# Refining a Minibinder Against a SnoaL-like Protein

The target is a bacterial SnoaL-like domain-containing protein.

Target sequence: MSDNDVRQFGIHVYDQWTAMWNGDLDLAEKIMAPEFVLRYAQAGTEAFDDVRTPQQLADIIAAWHRGRRGLRFVTEGSAVVDLALVDGTPTGLVARPYLATVPDEDGRPVARSGTDTLRITGGLISEVWSVSSGAAGRTFYR

Starting binder sequence: GIKIKLLFLLLILYFKDKNGNLKLKYVMIEFRVDDGTAVIAVRKNDDVKVYLEDPDGRSVELKFKYDGEPDDFLDVVKEVVRKYLERRRRR

The predicted pose of the binder on its target:
């Protein structure tokens, strides 16, 4: 796997992470380590502190979509990919900005920007740092 | 009154009875007040935290106990927020 292939792997894993958050829940078992840690710094994410397994993550994402119809995530800007092959598998960090949108009660879109950093161990996501703008937050691109 | 727009309602159902079935664990509500105040309320079991951030970026955390129905939680949080904002306006 070349350096470019390793970079493209990182971009692809982040795209799968985004697709999972958009409801492709079968991806959880494919991209997440069997046990992992979520570190979410924004208010309201206390439930993520107890998530350790792909099924628990899939359940949280399903609940998130049940609570807010029309919730969508898209990536914004460039990915930062710091991966290397360790014993033949990509290991390191991938980070990228994202935009989250959800309609309010009147159907108007409410958006906020954030960034996730994914730790990749043996080709799988093993740890996530997430931060987004707060409840009164703004977007990166306005 | 306080007019609000509900932005997000999260119910995480983990019902775990004597047989290990999941039970309710978390409720989270996010909304905006018409004065621009943003509110996130989280209930874990009976413990509630309410995070408020006004448009000027000032923030406060309110805490209380609530053991009532999940369906009533939004109205309880609205009342707590209303009382807080009313007191703040009088200062």
């Amino acid at each position: 796997m070349s350096d470019n292939d390793v970079r493209q792997f990182g971009i692809h894993v982040y795209d799968q992470w985004t697709a999972m958050w958009n409801g492709d829940l079968d991806l959880a078992e494919k991209i997440m380590a069997p046990e992992f840690v979520l570190r979410y710094a924004q208010a309201g994410t206390e439930a993520f502190d107890d998530v350790r397994t792909p099924q628990q993550l899939a359940d949280i994402i399903a609940a998130w979509h049940r609570g807010r119809r029309g919730l969508r995530f898209v990536t914004e800007g460039s990915a930062v990919v710091d991966l290397a092959l360790v014993d033949g598998t990509p290991t390191g960090l991938v980070a990228r900005p994202y935009l989250a949108t959800v309609p309010d009660e009147d159907g108007r879109p409410v958006a906020r920007s954030g960034t996730d950093t994914l730790r990749i161990t043996g080709g799988l996501i093993s740890e996530v740092w997430s931060v987004s703008s707060g409840a009164a937050g703004r977007t990166f691109y306005r | 009154g306080i007019k609000i727009k509900l932005l997000f309602l999260l119910l995480i159902l983990y019902f775990k009875d004597k047989n290990g079935n999941l039970k309710l664990k978390y409720v989270m509500i996010e909304f905006r007040v018409d004065d621009g105040t943003a509110v996130i309320a989280v209930r874990k079991n009976d413990d509630v935290k309410v995070y408020l951030e006004d448009p000027d970026g000032r923030s406060v955390e309110l805490k209380f106990k609530y053991d009532g129905e999940p369906d009533d939680f939004l109205d309880v949080v609205k009342e707590v927020v209303r009382k807080y904002l009313e007191r703040r306006r009088r200062r």

All structures here are computed models, and every binding outcome is a prediction drawn from them, not a measurement.

## 1. F8S + A38F

The binder's F8, in a loop, rests against target W64, while A38, on strand 4, meets target A135 and A136. With both swaps, the design is predicted to bind about as tightly as the start, which remains the running best. S8 hydrogen-bonds to target R68, but the backbone of binder L7 stops doing so, and F38 reaches only A135. Gains and losses may cancel.

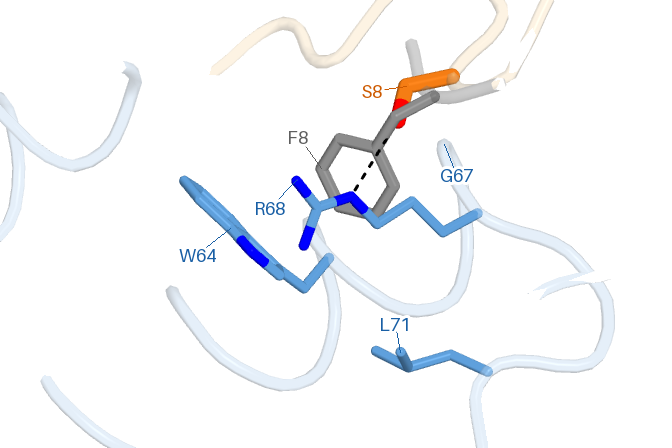
F8S near target W64 and R68, with the old side chain gray, the new one orange and target residues blue. Dashes in these pictures mark polar contacts in a single prediction; the text counts only contacts that most of the models share.

## 2. F8G + L11I

F8 again gives up its place against target W64, and L11, on strand 2, only grazes target A63. Predicted binding is tighter, and this design becomes the running best. Neither new residue makes much contact, but binder E30 gains a salt bridge to target R68, and binder R32 a hydrogen bond to the target's A136 backbone. Flexible glycine and strand-favoring isoleucine may help the binder settle.

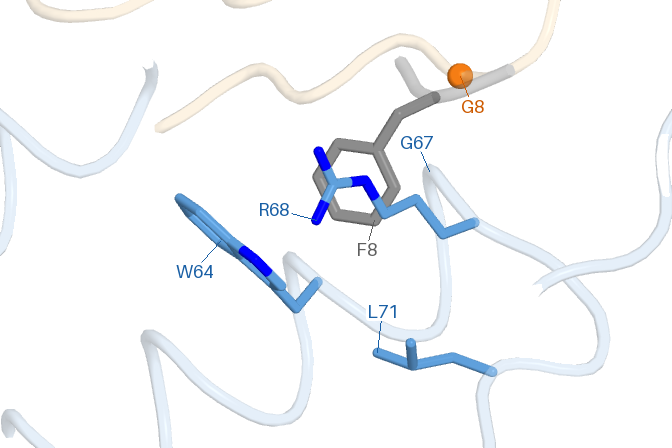
F8G beside target W64, G67 and R68.

## 3. E30S + E53D

E30, on strand 3, forms salt bridges with target R68 and R112. E53, on strand 5, hydrogen-bonds to the target backbone at A135 and A136. The design is predicted to bind far more weakly, and the model cannot place it reliably. Serine lacks the charge to pair with arginine and aspartate has less reach than glutamate, so either swap could be responsible.

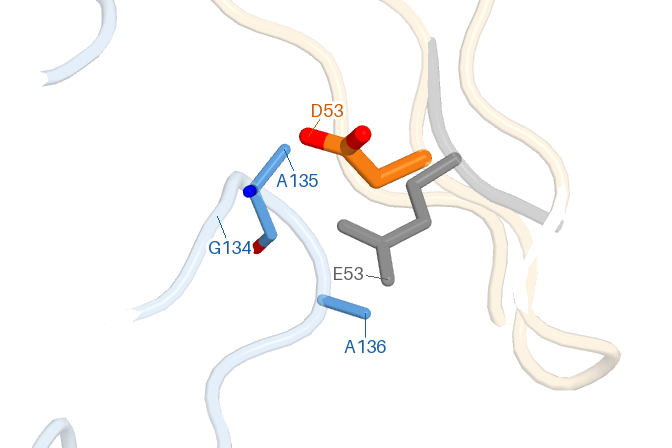
E53D overlaid on the earlier pose, near target G134, A135 and A136.

## 4. E30Q + E53Y

The same glutamates, one facing the target's arginines and one its backbone, now become glutamine and tyrosine. Much weaker binding is predicted, with no dependable placement. Glutamine keeps the length of E30 without its charge, and tyrosine adds bulk at 53. The acidic groups probably matter, though their roles are not separated.

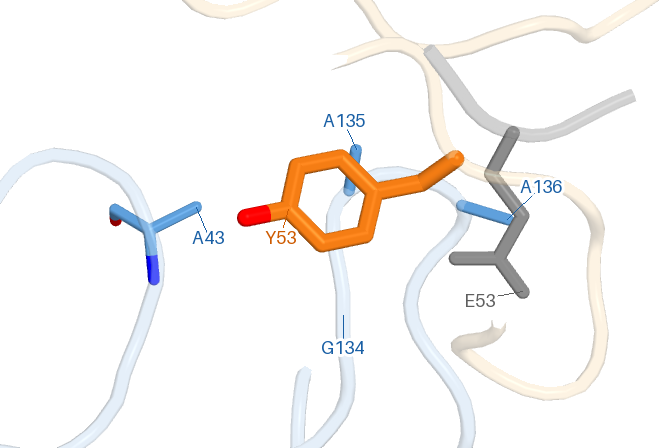
E53Y overlaid on the earlier pose, near target A43, A135 and A136.

## 5. R32E + E53R

R32, on strand 3, bonds to the target's A136 backbone but lies near the like charge of target R112. E53 holds the same backbone loop. Exchanging their charges gives a design predicted to bind more weakly. E32 finds no steady partner, and R53 keeps only the bond to A135. Losing the hold on A136 may outweigh any relief from repulsion.

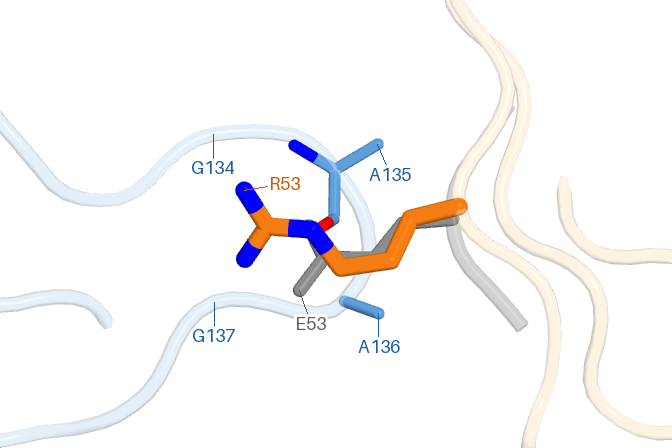
E53R beside target G134 through G137.

## 6. L10Q + L13I

On strand 2, L10 lies against target A63 and W64, while L13 has no lasting contact. This design is predicted to bind more tightly and becomes the running best. Q10 merely brushes target G67, but I13 now meets target I60. The backbones of binder L7 and L9 gain hydrogen bonds to target R68, and L7 reaches target V102. The pair seems to reseat the strand and its preceding loop along the target helix.

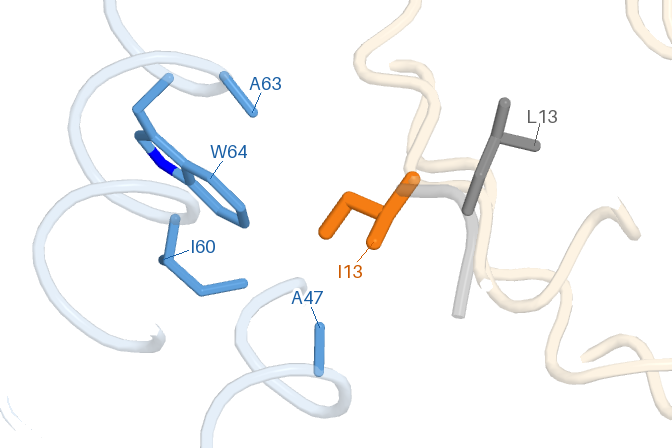
L13I near target I60 and W64, with the old binder overlaid on the new pose.

## 7. L6Y + E53L

L6, on strand 1, makes a backbone hydrogen bond to target E105, and E53 bonds to the target backbone at A135 and A136. Predicted binding is far weaker, and the binder's position becomes uncertain. Leucine's side chain cannot replace the hydrogen bonds of E53, but the larger residue at 6 could also be at fault.

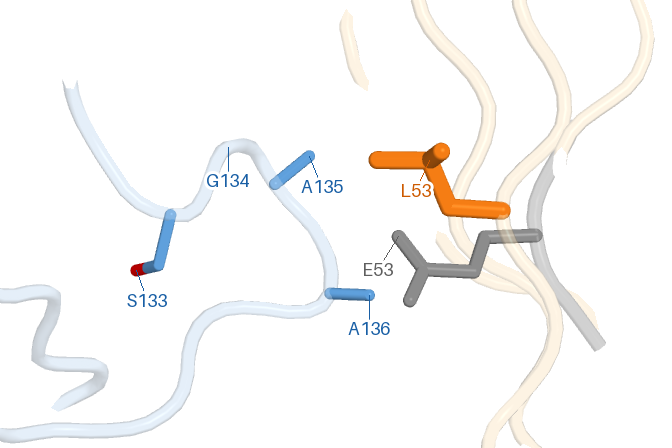
E53L near target G134, A135 and A136.

## 8. L7D + E53M

The loop residue L7 nestles against target V102, D104 and V110, and its backbone bonds to R68. E53 still grips the target's A135–A136 loop. The model finds no convincing arrangement and predicts much weaker binding. Aspartate would bring negative charge beside two valines and an acid, while methionine is a poor hydrogen-bond partner. Either could explain the loss.

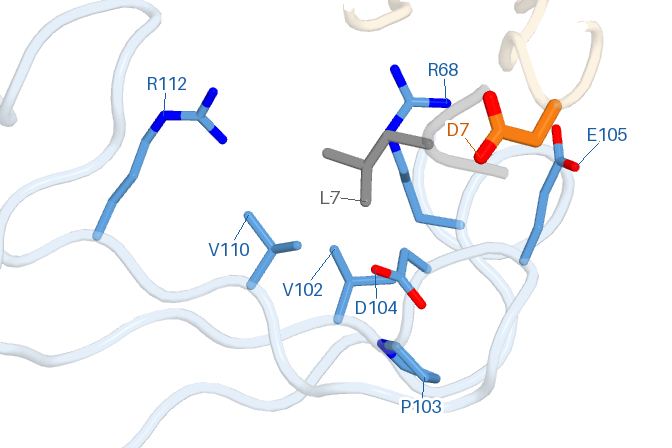
L7D overlaid on the earlier pose, among target R68, V102, D104 and V110.

## 9. I11L + I13L

I11 now sits against target A63, W64 and R68, and I13 against target I60. With leucine restored at both, the design is predicted to bind more weakly. L11 only skims A63, L13 loses steady contact, and binder L7 lets go of target R68 and V102. Because leucine and isoleucine are isomers of similar hydrophobicity, the likely cause is shape: branching next to the backbone seems to suit this strand.

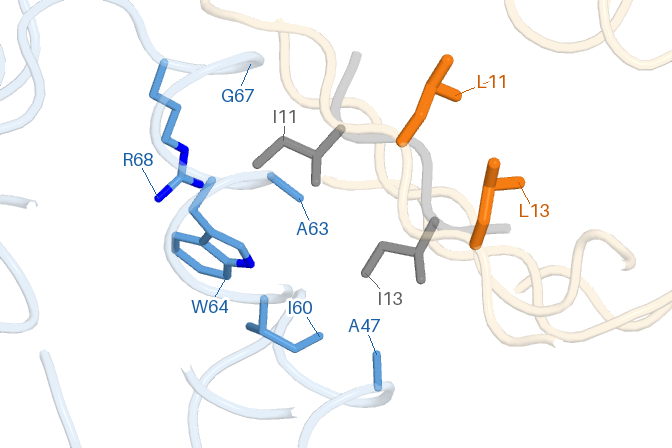
I11L + I13L facing target I60, A63, W64 and R68.

## 10. K5M + V39F

K5, on strand 1, forms salt bridges with target D104 and D106. V39, on strand 4, has no regular target partner. Binding is predicted to be far weaker, with no trustworthy model of the complex. Methionine removes the charge that complements this acidic patch, and phenylalanine might separately crowd the binder's own fold.

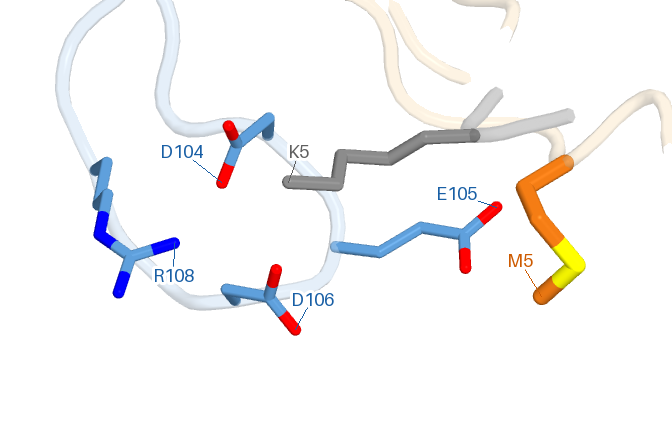
K5M overlaid on the earlier pose, near target D104, E105 and D106.

## 11. G8F + I11L

G8 lies lightly against target G67 and R68, and I11 contacts A63, W64 and R68. Returning both to their starting residues yields much weaker predicted binding. F8 now meets target V110 instead of W64, L11 lacks the R68 contact, and binder K5 loses its salt bridge to target D106. The pair appears to displace the binder's first strand and loop.

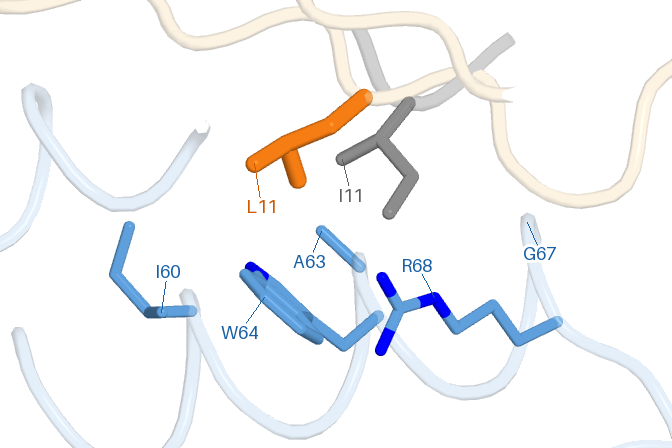
I11L beside target A63, W64 and R68.

## 12. G8D

This swap changes only G8, with its faint contacts to target G67 and R68. The design is predicted to bind more weakly. D8 gains no stable partner, while binder L7 loses target R68 and V102, and binder K5 loses some contact with target D104. Glycine's value probably lies in the backbone shape it allows, which positions its neighbors.

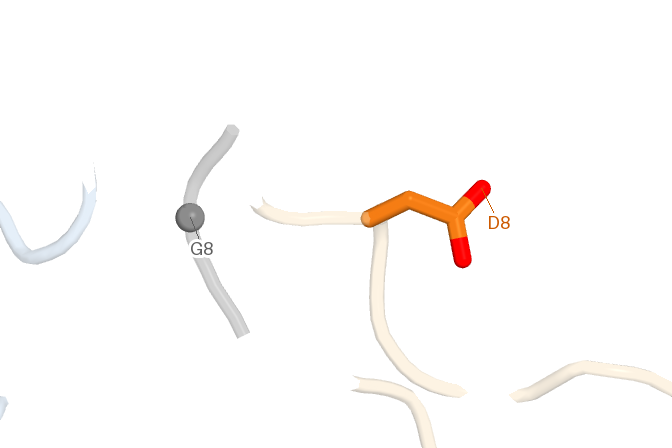
G8D with the old binder overlaid on the new pose and no target residue near enough to show.

## 13. L7Y + M28V

L7 fits against target V102, D104 and V110, and M28, on strand 3, covers target G44. Weaker binding is predicted. Y7 adds a hydrogen bond to target R112 but gives up V102 and the backbone bond to R68, and V28 hardly reaches target G44 or W64. The ring may be too large for the first site, or valine too short for the second.

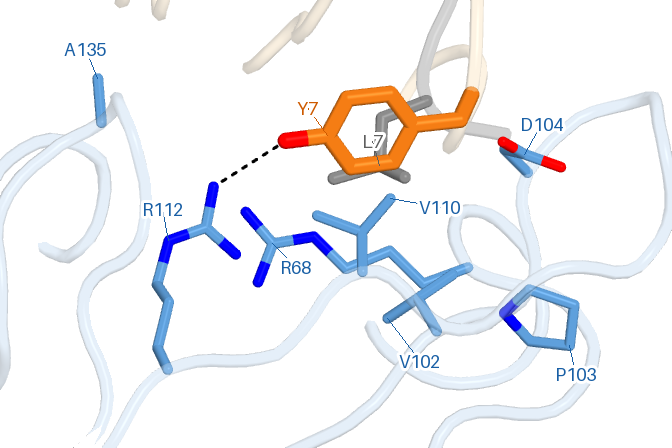
L7Y among target R68, V102, D104, V110 and R112.

## 14. V42I + K44E

On strand 4, V42 lies against target G44 and E46, and the binder's K44 just reaches target D50. The design is predicted to bind far more weakly and has no reliable placement. Isoleucine could crowd a close fit against glycine, or the new glutamate could be repelled by the target's acids.

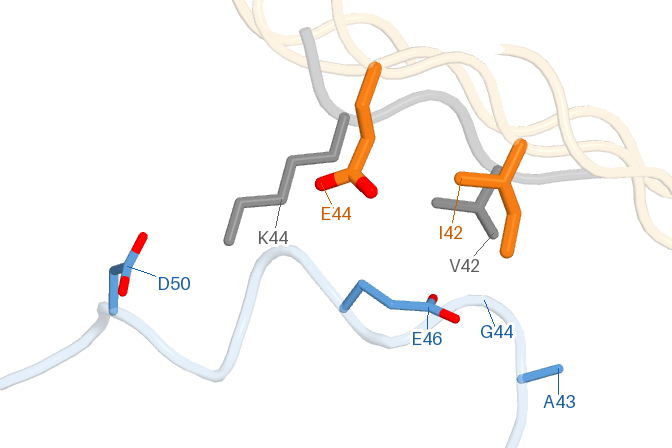
V42I + K44E near target G44, E46 and D50.

## 15. Y14E

Y14, on strand 2, makes no steady contact with the target. With glutamate here, the design is predicted to bind far more tightly, and it becomes the running best. E14 has no steady contact either, but its neighbors gain: I13 reaches target W64, and F15 reaches target A47 and V51. Side chains alternate along a strand, so position 14 probably points away from the target. The swap may adjust how the strand sits, though the contacts do not reveal how.

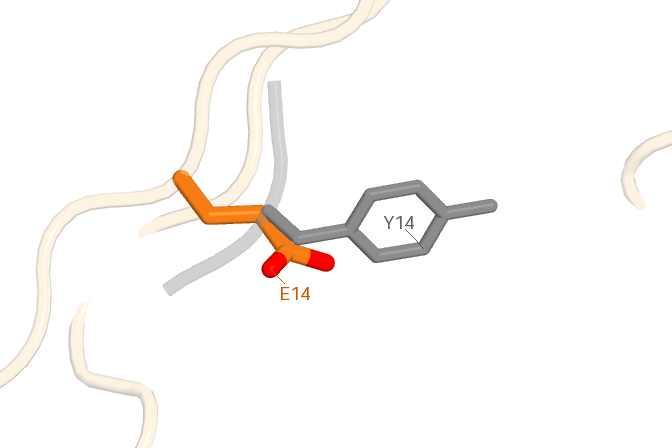
Y14E, with no target residue close enough to be drawn.

## 16. L7K + I40D

L7 contacts target V102, D104 and V110, while I40, on strand 4, rests on target A43 and A135. Predicted binding drops sharply, leaving the arrangement of the complex in doubt. Both swaps put a charge where a hydrophobic side chain meets largely nonpolar surface, so the cost of shedding water is a plausible cause at either site.

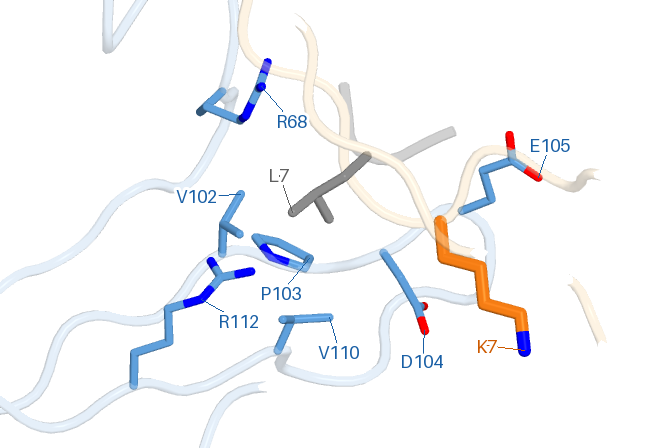
L7K overlaid on the earlier pose, near target R68, V102, V110 and R112.

## 17. L6Y

L6, whose backbone hydrogen-bonds to target E105, is now swapped alone. The design is predicted to bind much more weakly. Y6 keeps no steady target contact, which suggests that a side chain can disturb a bond made by its backbone, perhaps by shifting the strand. This swap may therefore have contributed to the loss in design 7.

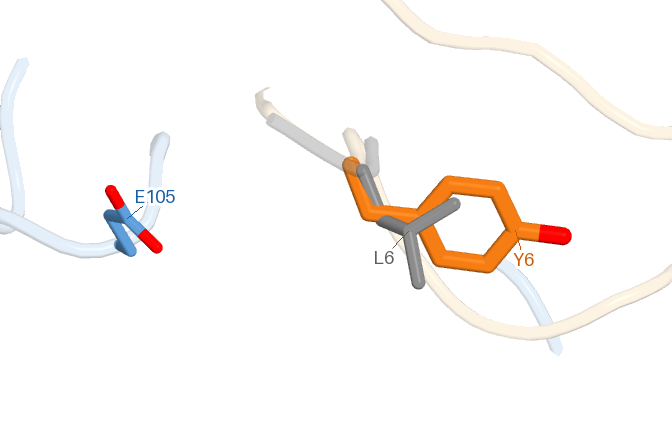
L6Y beside target E105.

## 18. L24F + Y26M

On strand 3, L24 touches target D50, while Y26 lies against target E46 and A47 and hydrogen-bonds to D50. Predicted binding is essentially unchanged, and the running best stands. F24 extends to A47, and M26 keeps the packing without the hydrogen bond. Other contacts shift in both directions, so this region seems to tolerate different sizeable hydrophobic side chains.

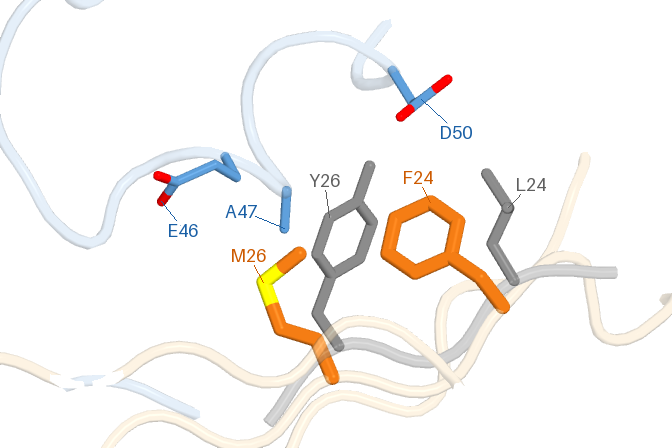
L24F + Y26M near target E46, A47 and D50.

## What this target wants from a binder

The best design overall is design 15, which carries F8G + L10Q + L11I + L13I + Y14E. It is predicted to bind far more tightly than the start, with a confidently modeled interface.

Final binder sequence: GIKIKLLGLQIIIEFKDKNGNLKLKYVMIEFRVDDGTAVIAVRKNDDVKVYLEDPDGRSVELKFKYDGEPDDFLDVVKEVVRKYLERRRRR

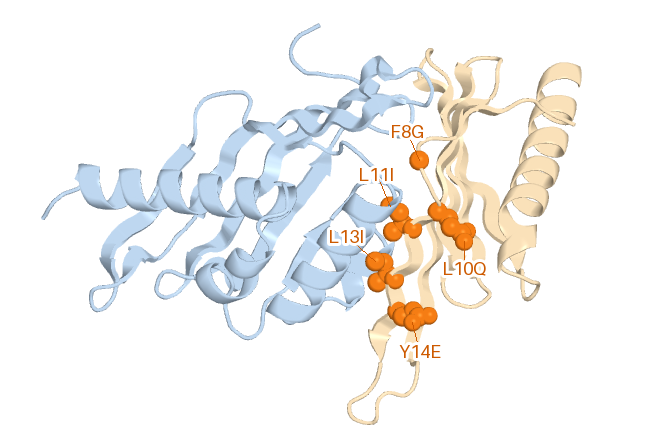
The final complex, with the target pale blue, the binder pale orange and the changed side chains as orange spheres.

The predictions favor a hydrophobic strand face against the target's helices: isoleucine at binder positions 11 and 13, meeting target I60, A63 and W64, with F15 against target A47 and V51. On the strand's other side, they favor glutamate over tyrosine at 14, and glutamine at 10 as tested alongside I13. In the preceding segment, they favor leucine at 6, leucine at 7 against target V102 and V110, and glycine at 8, with backbone bonds to target G67, R68 and E105.

The favored designs also keep their polar anchors: binder K5 for target D104 and D106, E30 for target R68 and R112, and R32 and E53 for the target backbone around A135 and A136. Binder M28, I40 and V42 supply nonpolar cover around target A43 and G44. These roles are less certain, since each residue was changed only in a pair.

The predictions argue against removing those charges, placing charge at 7 or 40, putting tyrosine at 6, or using aspartate at 8. They also favor attention to residues with little direct contact, such as 8 and 14, which appear to set how well their neighbors fit.